The starting design is an antibody Fv that sits across the strands and neighbouring loops of lipoprotein LpqH, from Mycobacteriaceae. All structures and binding outcomes here are computed by a model, and none is measured.

Target: MPPGTAQVTINDHALPETHAVKCVPMGSLTAVTTGDSAVGTNAFVSNESALTAKSVNISNLGGFTGSFADGLQGAAGVTLQGYTYTIRGRAEGFDTDNASLRAVGTFTIKVAC

Starting design: VH: QVQLVQSGAEVKKPGSSVKVSCKASGGSLSNNELSWVRQAPGQGLEWMGWIFSNPDATNYAQKFQGRVIITADESSNTAYMELNSLKSEDTAVYYCAKLDITIVQTGNKYGLEVKIIWGQGTMVTVSS VL: DIVLTQTPLSLPVSLGDQASISCRSSQSLLDKFGNNNLHWYLQKPGQSPKLLIYKASNRASGVPDRFSGSGSGTDFTLKISRVEAEDLGVYFCSQQGVDDPYTFGAGTKLELK

Structure prediction before any mutation:
Amino acid sequence: MPPGTAQVTINDHALPETHAVKCVPMGSLTAVTTGDSAVGTNAFVSNESALTAKSVNISNLGGFTGSFADGLQGAAGVTLQGYTYTIRGRAEGFDTDNASLRAVGTFTIKVAC
Amino acid sequence: QVQLVQSGAEVKKPGSSVKVSCKASGGSLSNNELSWVRQAPGQGLEWMGWIFSNPDATNYAQKFQGRVIITADESSNTAYMELNSLKSEDTAVYYCAKLDITIVQTGNKYGLEVKIIWGQGTMVTVSS
Amino acid sequence: DIVLTQTPLSLPVSLGDQASISCRSSQSLLDKFGNNNLHWYLQKPGQSPKLLIYKASNRASGVPDRFSGSGSGTDFTLKISRVEAEDLGVYFCSQQGVDDPYTFGAGTKLELK
Repeated sequence: MPPGTAQVTINDHALPETHAVKCVPMGSLTAVTTGDSAVGTNAFVSNESALTAKSVNISNLGGFTGSFADGLQGAAGVTLQGYTYTIRGRAEGFDTDNASLRAVGTFTIKVAC
Repeated sequence: QVQLVQSGAEVKKPGSSVKVSCKASGGSLSNNELSWVRQAPGQGLEWMGWIFSNPDATNYAQKFQGRVIITADESSNTAYMELNSLKSEDTAVYYCAKLDITIVQTGNKYGLEVKIIWGQGTMVTVSS
Repeated sequence: DIVLTQTPLSLPVSLGDQASISCRSSQSLLDKFGNNNLHWYLQKPGQSPKLLIYKASNRASGVPDRFSGSGSGTDFTLKISRVEAEDLGVYFCSQQGVDDPYTFGAGTKLELK
């Protein structure tokens, strides 16, 4: 993938490619953001030992808002090929348009840093 | 550190309304769920509803549907709970609360710290 | 609504005793991720509740290891291995993330004999 691009899939529905990508290394931790705070994702990944996902927050993508937090809710894994992260898992949340509907959001976030 | 500071105690007459504020500092209410929970004197806890700010979403307990309005103002980082048509049984301490998850480094490892941050509570007394 | 029934409602102890508090749910709190969505709080007089245990068995930040939670599905237990004076107060179980409304047990008052 070209640097500075991302592809996000929510509940098996691929969303349009985005160039709203921000990757911020902080030692062995990397913050990976797609979109913005209203419509987008924010993830933290660590490479201090095995590459692991610590958190993923999804805001209003594919009708879903929710999160994965390591040890608390959901599940996620991350791989790195070249400079492209693939962050894949399941988040717990709600249907953004009907908050009383608790939902699981499966996600795949591919980000070329 | 996230802190939630609520408005002061109120005394209300039956049939009136109350609006309690919950101001966050040290963190944003945006992209976070914030709940309102009440506790009548000597009683247990009762969830009233939550708001998620940006995207805006609300979810109310059915018992309060039609009487409660939960809002948030992102510019002031403040949430509000309004309860209408007050009855004496609405006398309670009203709390706002939110989940706070922080990534922390201990040695060479990253982990999550999980807390629930509660406001200090707002006593609302409904009496004739 | 999911009903949480705590026993006992009052638990007199001496300092240094082991304490055990039960919470029974009217419905299973096990979600499809394998998480038990039962949480434990302590409320001291004049204070807001404080989270002790989340997802049945995970200690919240700053909670001493003398606190432990166990159980699955509908039956859950909070144990305190050696009661200290700071542990006195009312303990509540809660379910959040399974069904709305979020609900709480009636509380167990841990008090000196």

Numbering is sequential along each chain. In CDR-H2, heavy-chain W50, F52 and A57 gather around target F94. CDR-H3 reaches target L29, F44 and L72, while heavy-chain N31 hydrogen-bonds to target S37 and S59. Light-chain K55 forms a salt bridge with target E92. Each mutant is compared with the parent sequence, meaning the best design so far.

What do heavy-chain F52Y and A57Q do together?

Prediction: The mutant is less likely to bind and is dropped. Both new side chains still meet target F94, but heavy-chain P55 loses target N60 and T96. A shift in CDR-H2 may outweigh the contacts gained elsewhere.

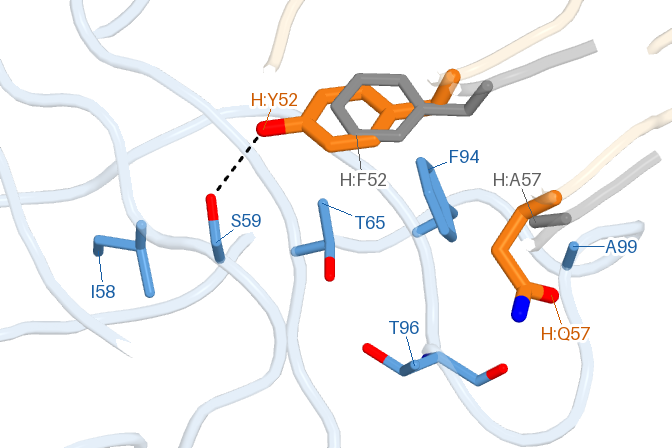
Heavy-chain F52Y and A57Q, with old side chains gray, new ones orange, and target residues including T65, F94 and T96 blue. Throughout, dashed lines are the polar contacts of just the one model drawn; only those that persist from model to model count as bonds in the text.

How do heavy-chain I103L and N108H fare?

Prediction: Binding is about as likely as before, so the parent sequence stays. Leucine keeps the contact with target F44 and adds L29 and K54, while histidine remains peripheral, like the asparagine it replaces. The added contacts bring no evident benefit.

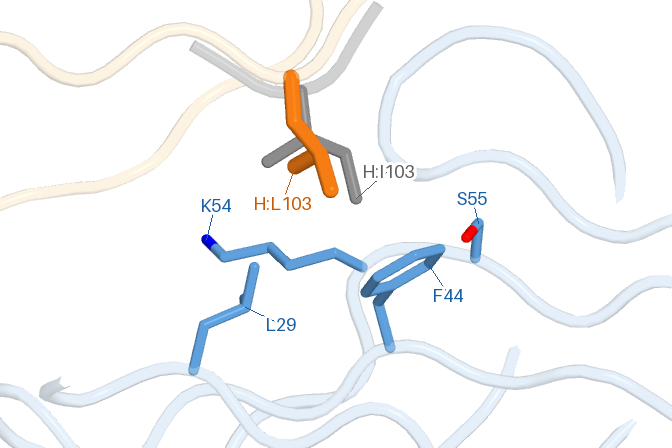
Heavy-chain I103L beside target L29, F44 and K54.

What follows from heavy-chain L112K?

Prediction: This mutant is far less likely to bind and is set aside. Leucine lies against target A69 and D70, whereas with lysine the model cannot place the antibody reliably. The cost of partly burying a charge is a plausible cause.

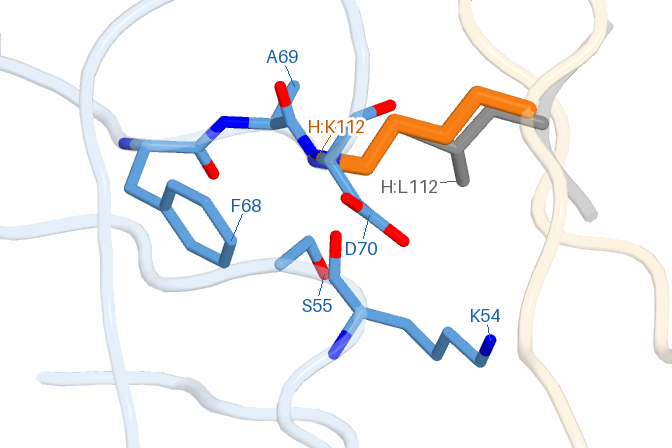
Heavy-chain L112K, overlaid on the parent's pose, near target K54, A69 and D70.

What happens with heavy-chain P55F and Y110F?

Prediction: Binding becomes far less likely, and neither is kept. In the parent, the proline touches target N60 and T96, and the tyrosine meets target S28 and L29. The mutant has no dependable structure, so added bulk at one site cannot be separated from a lost hydroxyl at the other.

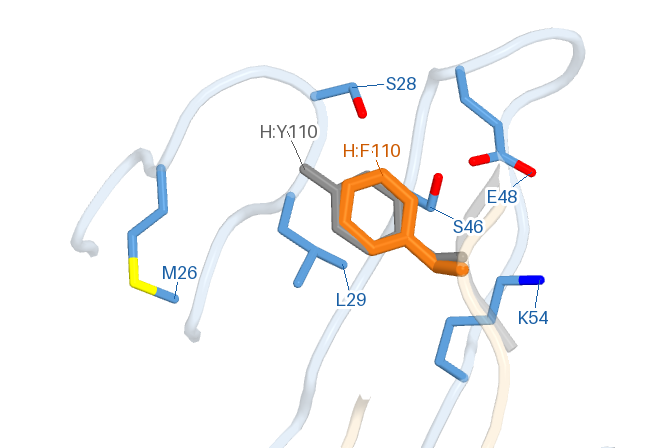
Heavy-chain Y110F among target M26, S28, L29 and E48.

What does light-chain D100Y do?

Prediction: The mutant is more likely to bind and becomes the parent sequence. Aspartate only grazes target S100 and R102. Tyrosine rests against S100, and the backbone of light-chain G97 gains a hydrogen bond to target R102. The larger ring may help seat CDR-L3 on this loop.

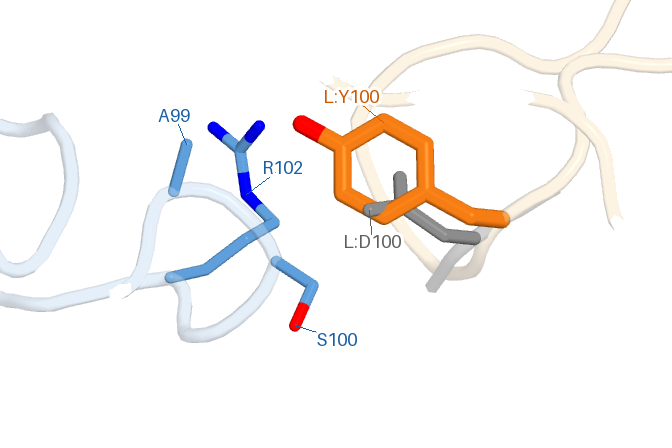
Light-chain D100Y beside target A99, S100 and R102.

How does the model respond to heavy-chain A57S with light-chain Y54I?

Prediction: It finds binding less likely, and the pair is dropped. Isoleucine preserves tyrosine's contact with target L72, but serine only skims target F94, where alanine sits snugly. Heavy-chain P55 also loses target T65 and T96, suggesting a looser CDR-H2.

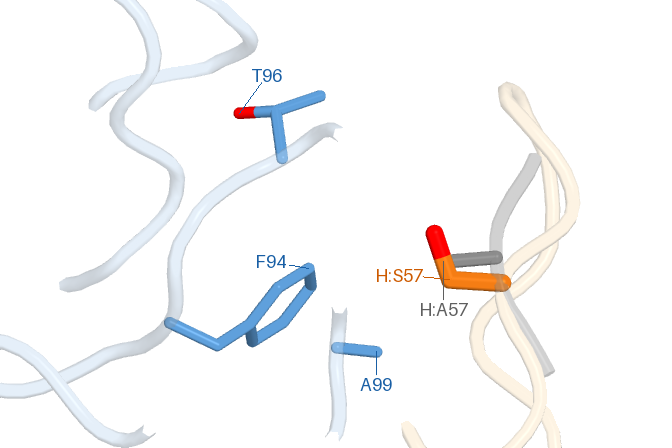
Heavy-chain A57S near target F94, T96 and A99.

What about heavy-chain A57P with light-chain Y54V?

Prediction: This pair is less likely to bind than the parent sequence, which stays. Proline retains target F94 and adds A99, and valine still touches target L72. However, heavy-chain N54 loses its hydrogen bond to target S37, perhaps because proline constrains the loop's backbone.

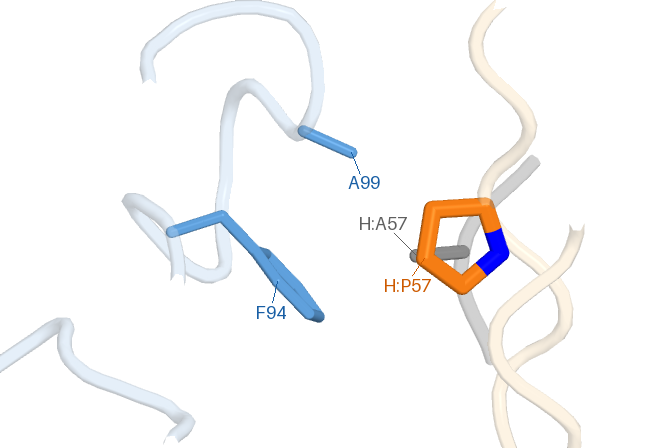
Heavy-chain A57P beside target F94 and A99.

What comes of heavy-chain P55W and light-chain F33Y?

Prediction: The mutant is far less likely to bind and is discarded. The parent's proline lies against target N60, T65 and T96, and its phenylalanine against target E92 and V104. Tryptophan may crowd the proline's site, but no trustworthy structure emerges to show this.

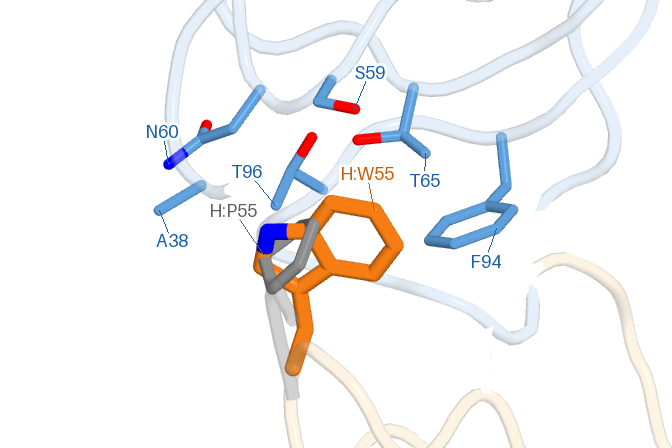
Heavy-chain P55W among target N60, T65 and T96.

How do heavy-chain N31H and A57T compare with the parent sequence?

Prediction: They make binding less likely and are not kept. Asparagine hydrogen-bonds to target S59 and the S37 backbone, whereas histidine merely touches S37. Threonine keeps target F94 and adds A99. The lost bonds may be responsible, though neither substitution is tested alone.

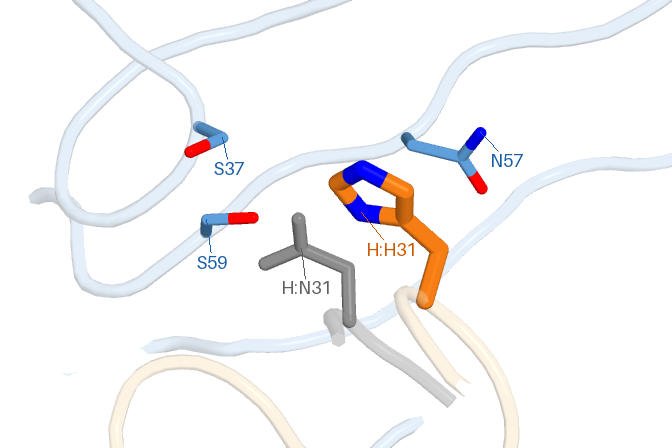
Heavy-chain N31H near target S37, N57 and S59.

What is the effect of heavy-chain W50D and Y110R?

Prediction: Binding is far less likely, so the parent sequence stands. Tryptophan covers target F94 and A99, while tyrosine touches target L29 and hydrogen-bonds to the M26 backbone. The mutant finds no reliable placement, possibly because charges suit these largely nonpolar patches poorly.

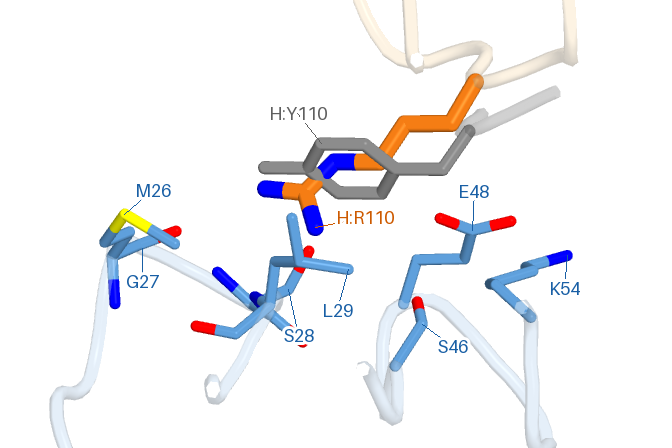
Heavy-chain Y110R, overlaid on the parent's pose, near target M26, L29 and E48.

How do heavy-chain W50Q and P55N turn out?

Prediction: The mutant is far less likely to bind, and both are dropped. Polar amides replace the tryptophan on target F94 and the proline on target T65 and T96. Losing the large aromatic ring may matter, but the modelled complex is too uncertain to tell.

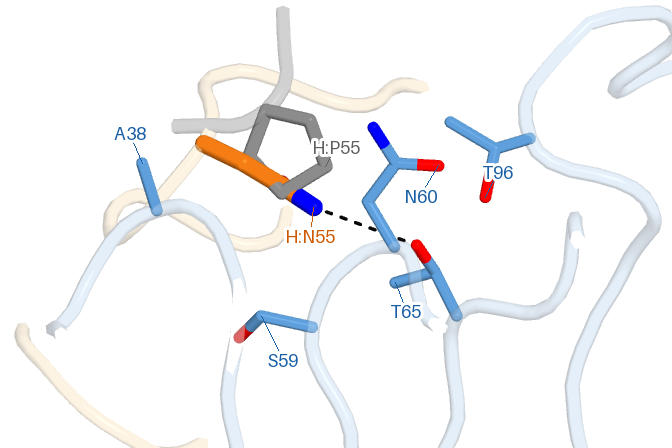
Heavy-chain P55N beside target N60, T65 and T96.

What happens when heavy-chain F52Y is paired with light-chain Q96T?

Prediction: Binding is more likely, and both enter the parent sequence. Tyrosine meets target T65 and F94 just as phenylalanine does. Threonine brushes target R102, where glutamine has no steady contact. These small differences do not explain the gain.

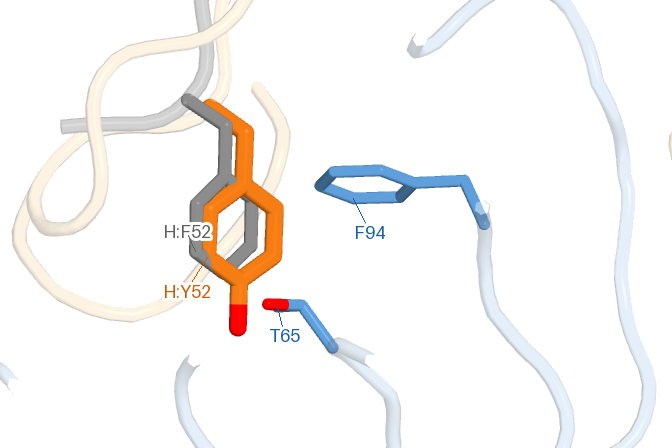
Heavy-chain F52Y beside target T65 and F94.

What do heavy-chain T102S and L112V bring?

Prediction: The mutant is more likely to bind and is carried forward. Heavy-chain position 102 has no steady target contact before or after. Leucine by now only grazes target K54, whereas valine nestles against L29, F44 and K54. Heavy-chain L99 also gains target A69, so the pair may improve the nonpolar fit of CDR-H3.

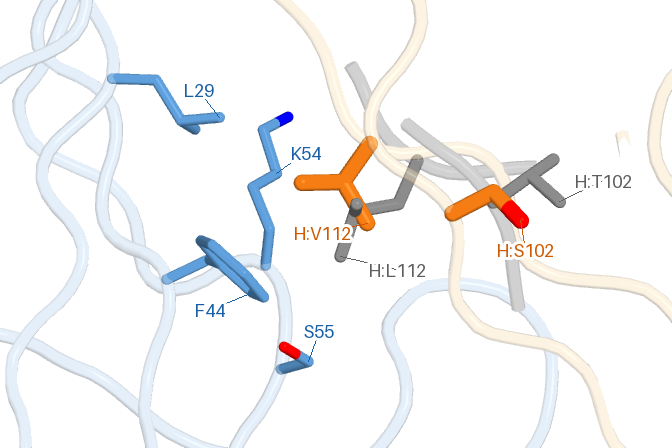
Heavy-chain L112V and T102S with target L29, F44 and K54.

How does light-chain V98Q fare?

Prediction: The likelihood of binding is essentially unchanged, and valine stays. It has no steady target contact, and glutamine only just reaches target R102. A backbone hydrogen bond gained between light-chain G97 and target R102 makes no clear difference.

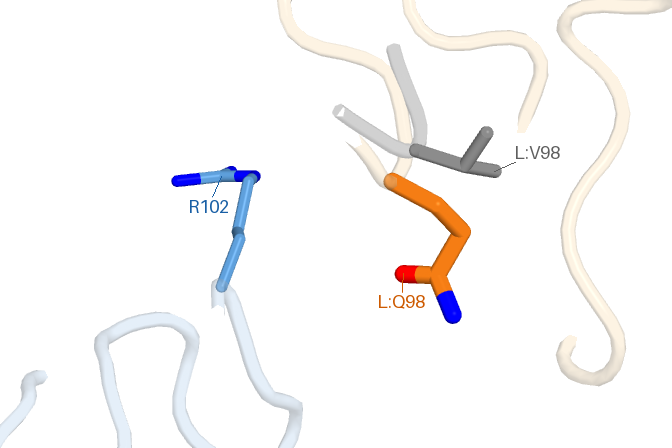
Light-chain V98Q near target R102.

What results from heavy-chain P55N and A57K?

Prediction: This mutant is more likely to bind, and both substitutions are kept. Asparagine gives up proline's close contacts with target S59, T65 and T96. Lysine keeps alanine's contact with target F94, reaches T96 and hydrogen-bonds to its backbone, which may compensate. Heavy-chain N32 also gains hydrogen bonds to target N57 and S67.

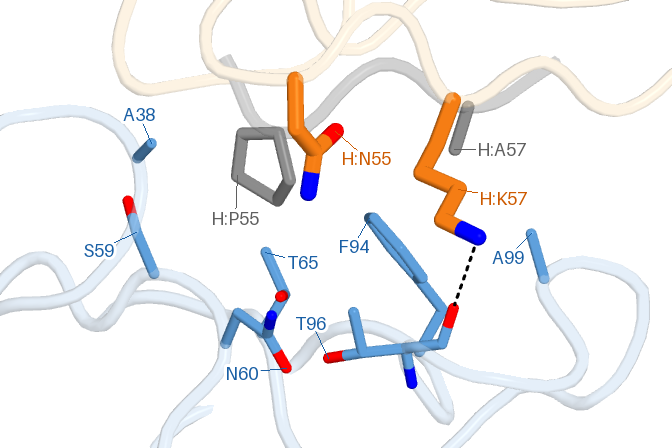
Heavy-chain P55N and A57K among target N60, T65, F94 and T96.

The best design carries heavy-chain F52Y, P55N, A57K, T102S and L112V, with light-chain Q96T and D100Y. By the model, it is far more likely to bind than the starting design, and its interface is predicted with confidence.

Final design: VH: QVQLVQSGAEVKKPGSSVKVSCKASGGSLSNNELSWVRQAPGQGLEWMGWIYSNNDKTNYAQKFQGRVIITADESSNTAYMELNSLKSEDTAVYYCAKLDISIVQTGNKYGVEVKIIWGQGTMVTVSS VL: DIVLTQTPLSLPVSLGDQASISCRSSQSLLDKFGNNNLHWYLQKPGQSPKLLIYKASNRASGVPDRFSGSGSGTDFTLKISRVEAEDLGVYFCSQTGVDYPYTFGAGTKLELK

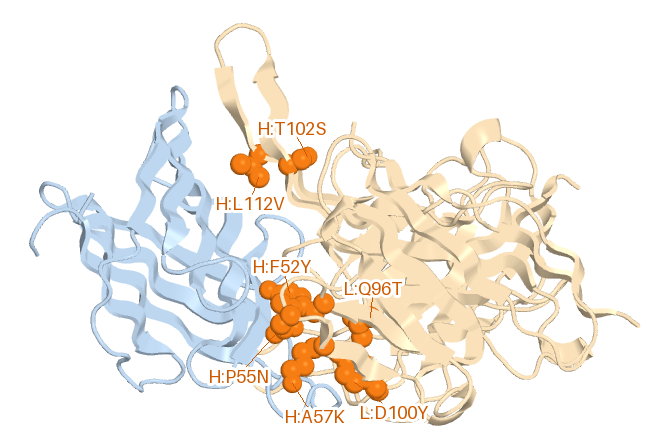
The final complex, with the target pale blue, the binder pale orange and side chains that differ from the start as orange spheres.

Against LpqH, the predictions favor covering its nonpolar patches and surrounding them with polar contacts. Aromatic heavy-chain W50 and Y52 cover target F94. Heavy-chain I101, I103, Y110 and V112 supply nonpolar surface for the region around target M26, L29 and F44, while light-chain Y54 joins CDR-H3 on target L72.

Around these patches, the favored design uses heavy-chain N31, N32 and N54 for hydrogen bonds, and light-chain K55 for a salt bridge to target E92. Tyrosine at light-chain position 100, against target S100 and R102, is the only gain traced to a single substitution. Other choices appear to depend on their partners, since heavy-chain F52Y and P55N each occur in both a favored and a disfavored pair. At heavy-chain position 57, only lysine, which reaches the target T96 backbone, appears in an improved mutant.

The predictions disfavor lysine at heavy-chain position 112. On the weaker evidence of paired substitutions, they also argue against large aromatics at heavy-chain position 55, and against replacing heavy-chain N31, W50 or Y110, or light-chain Y54.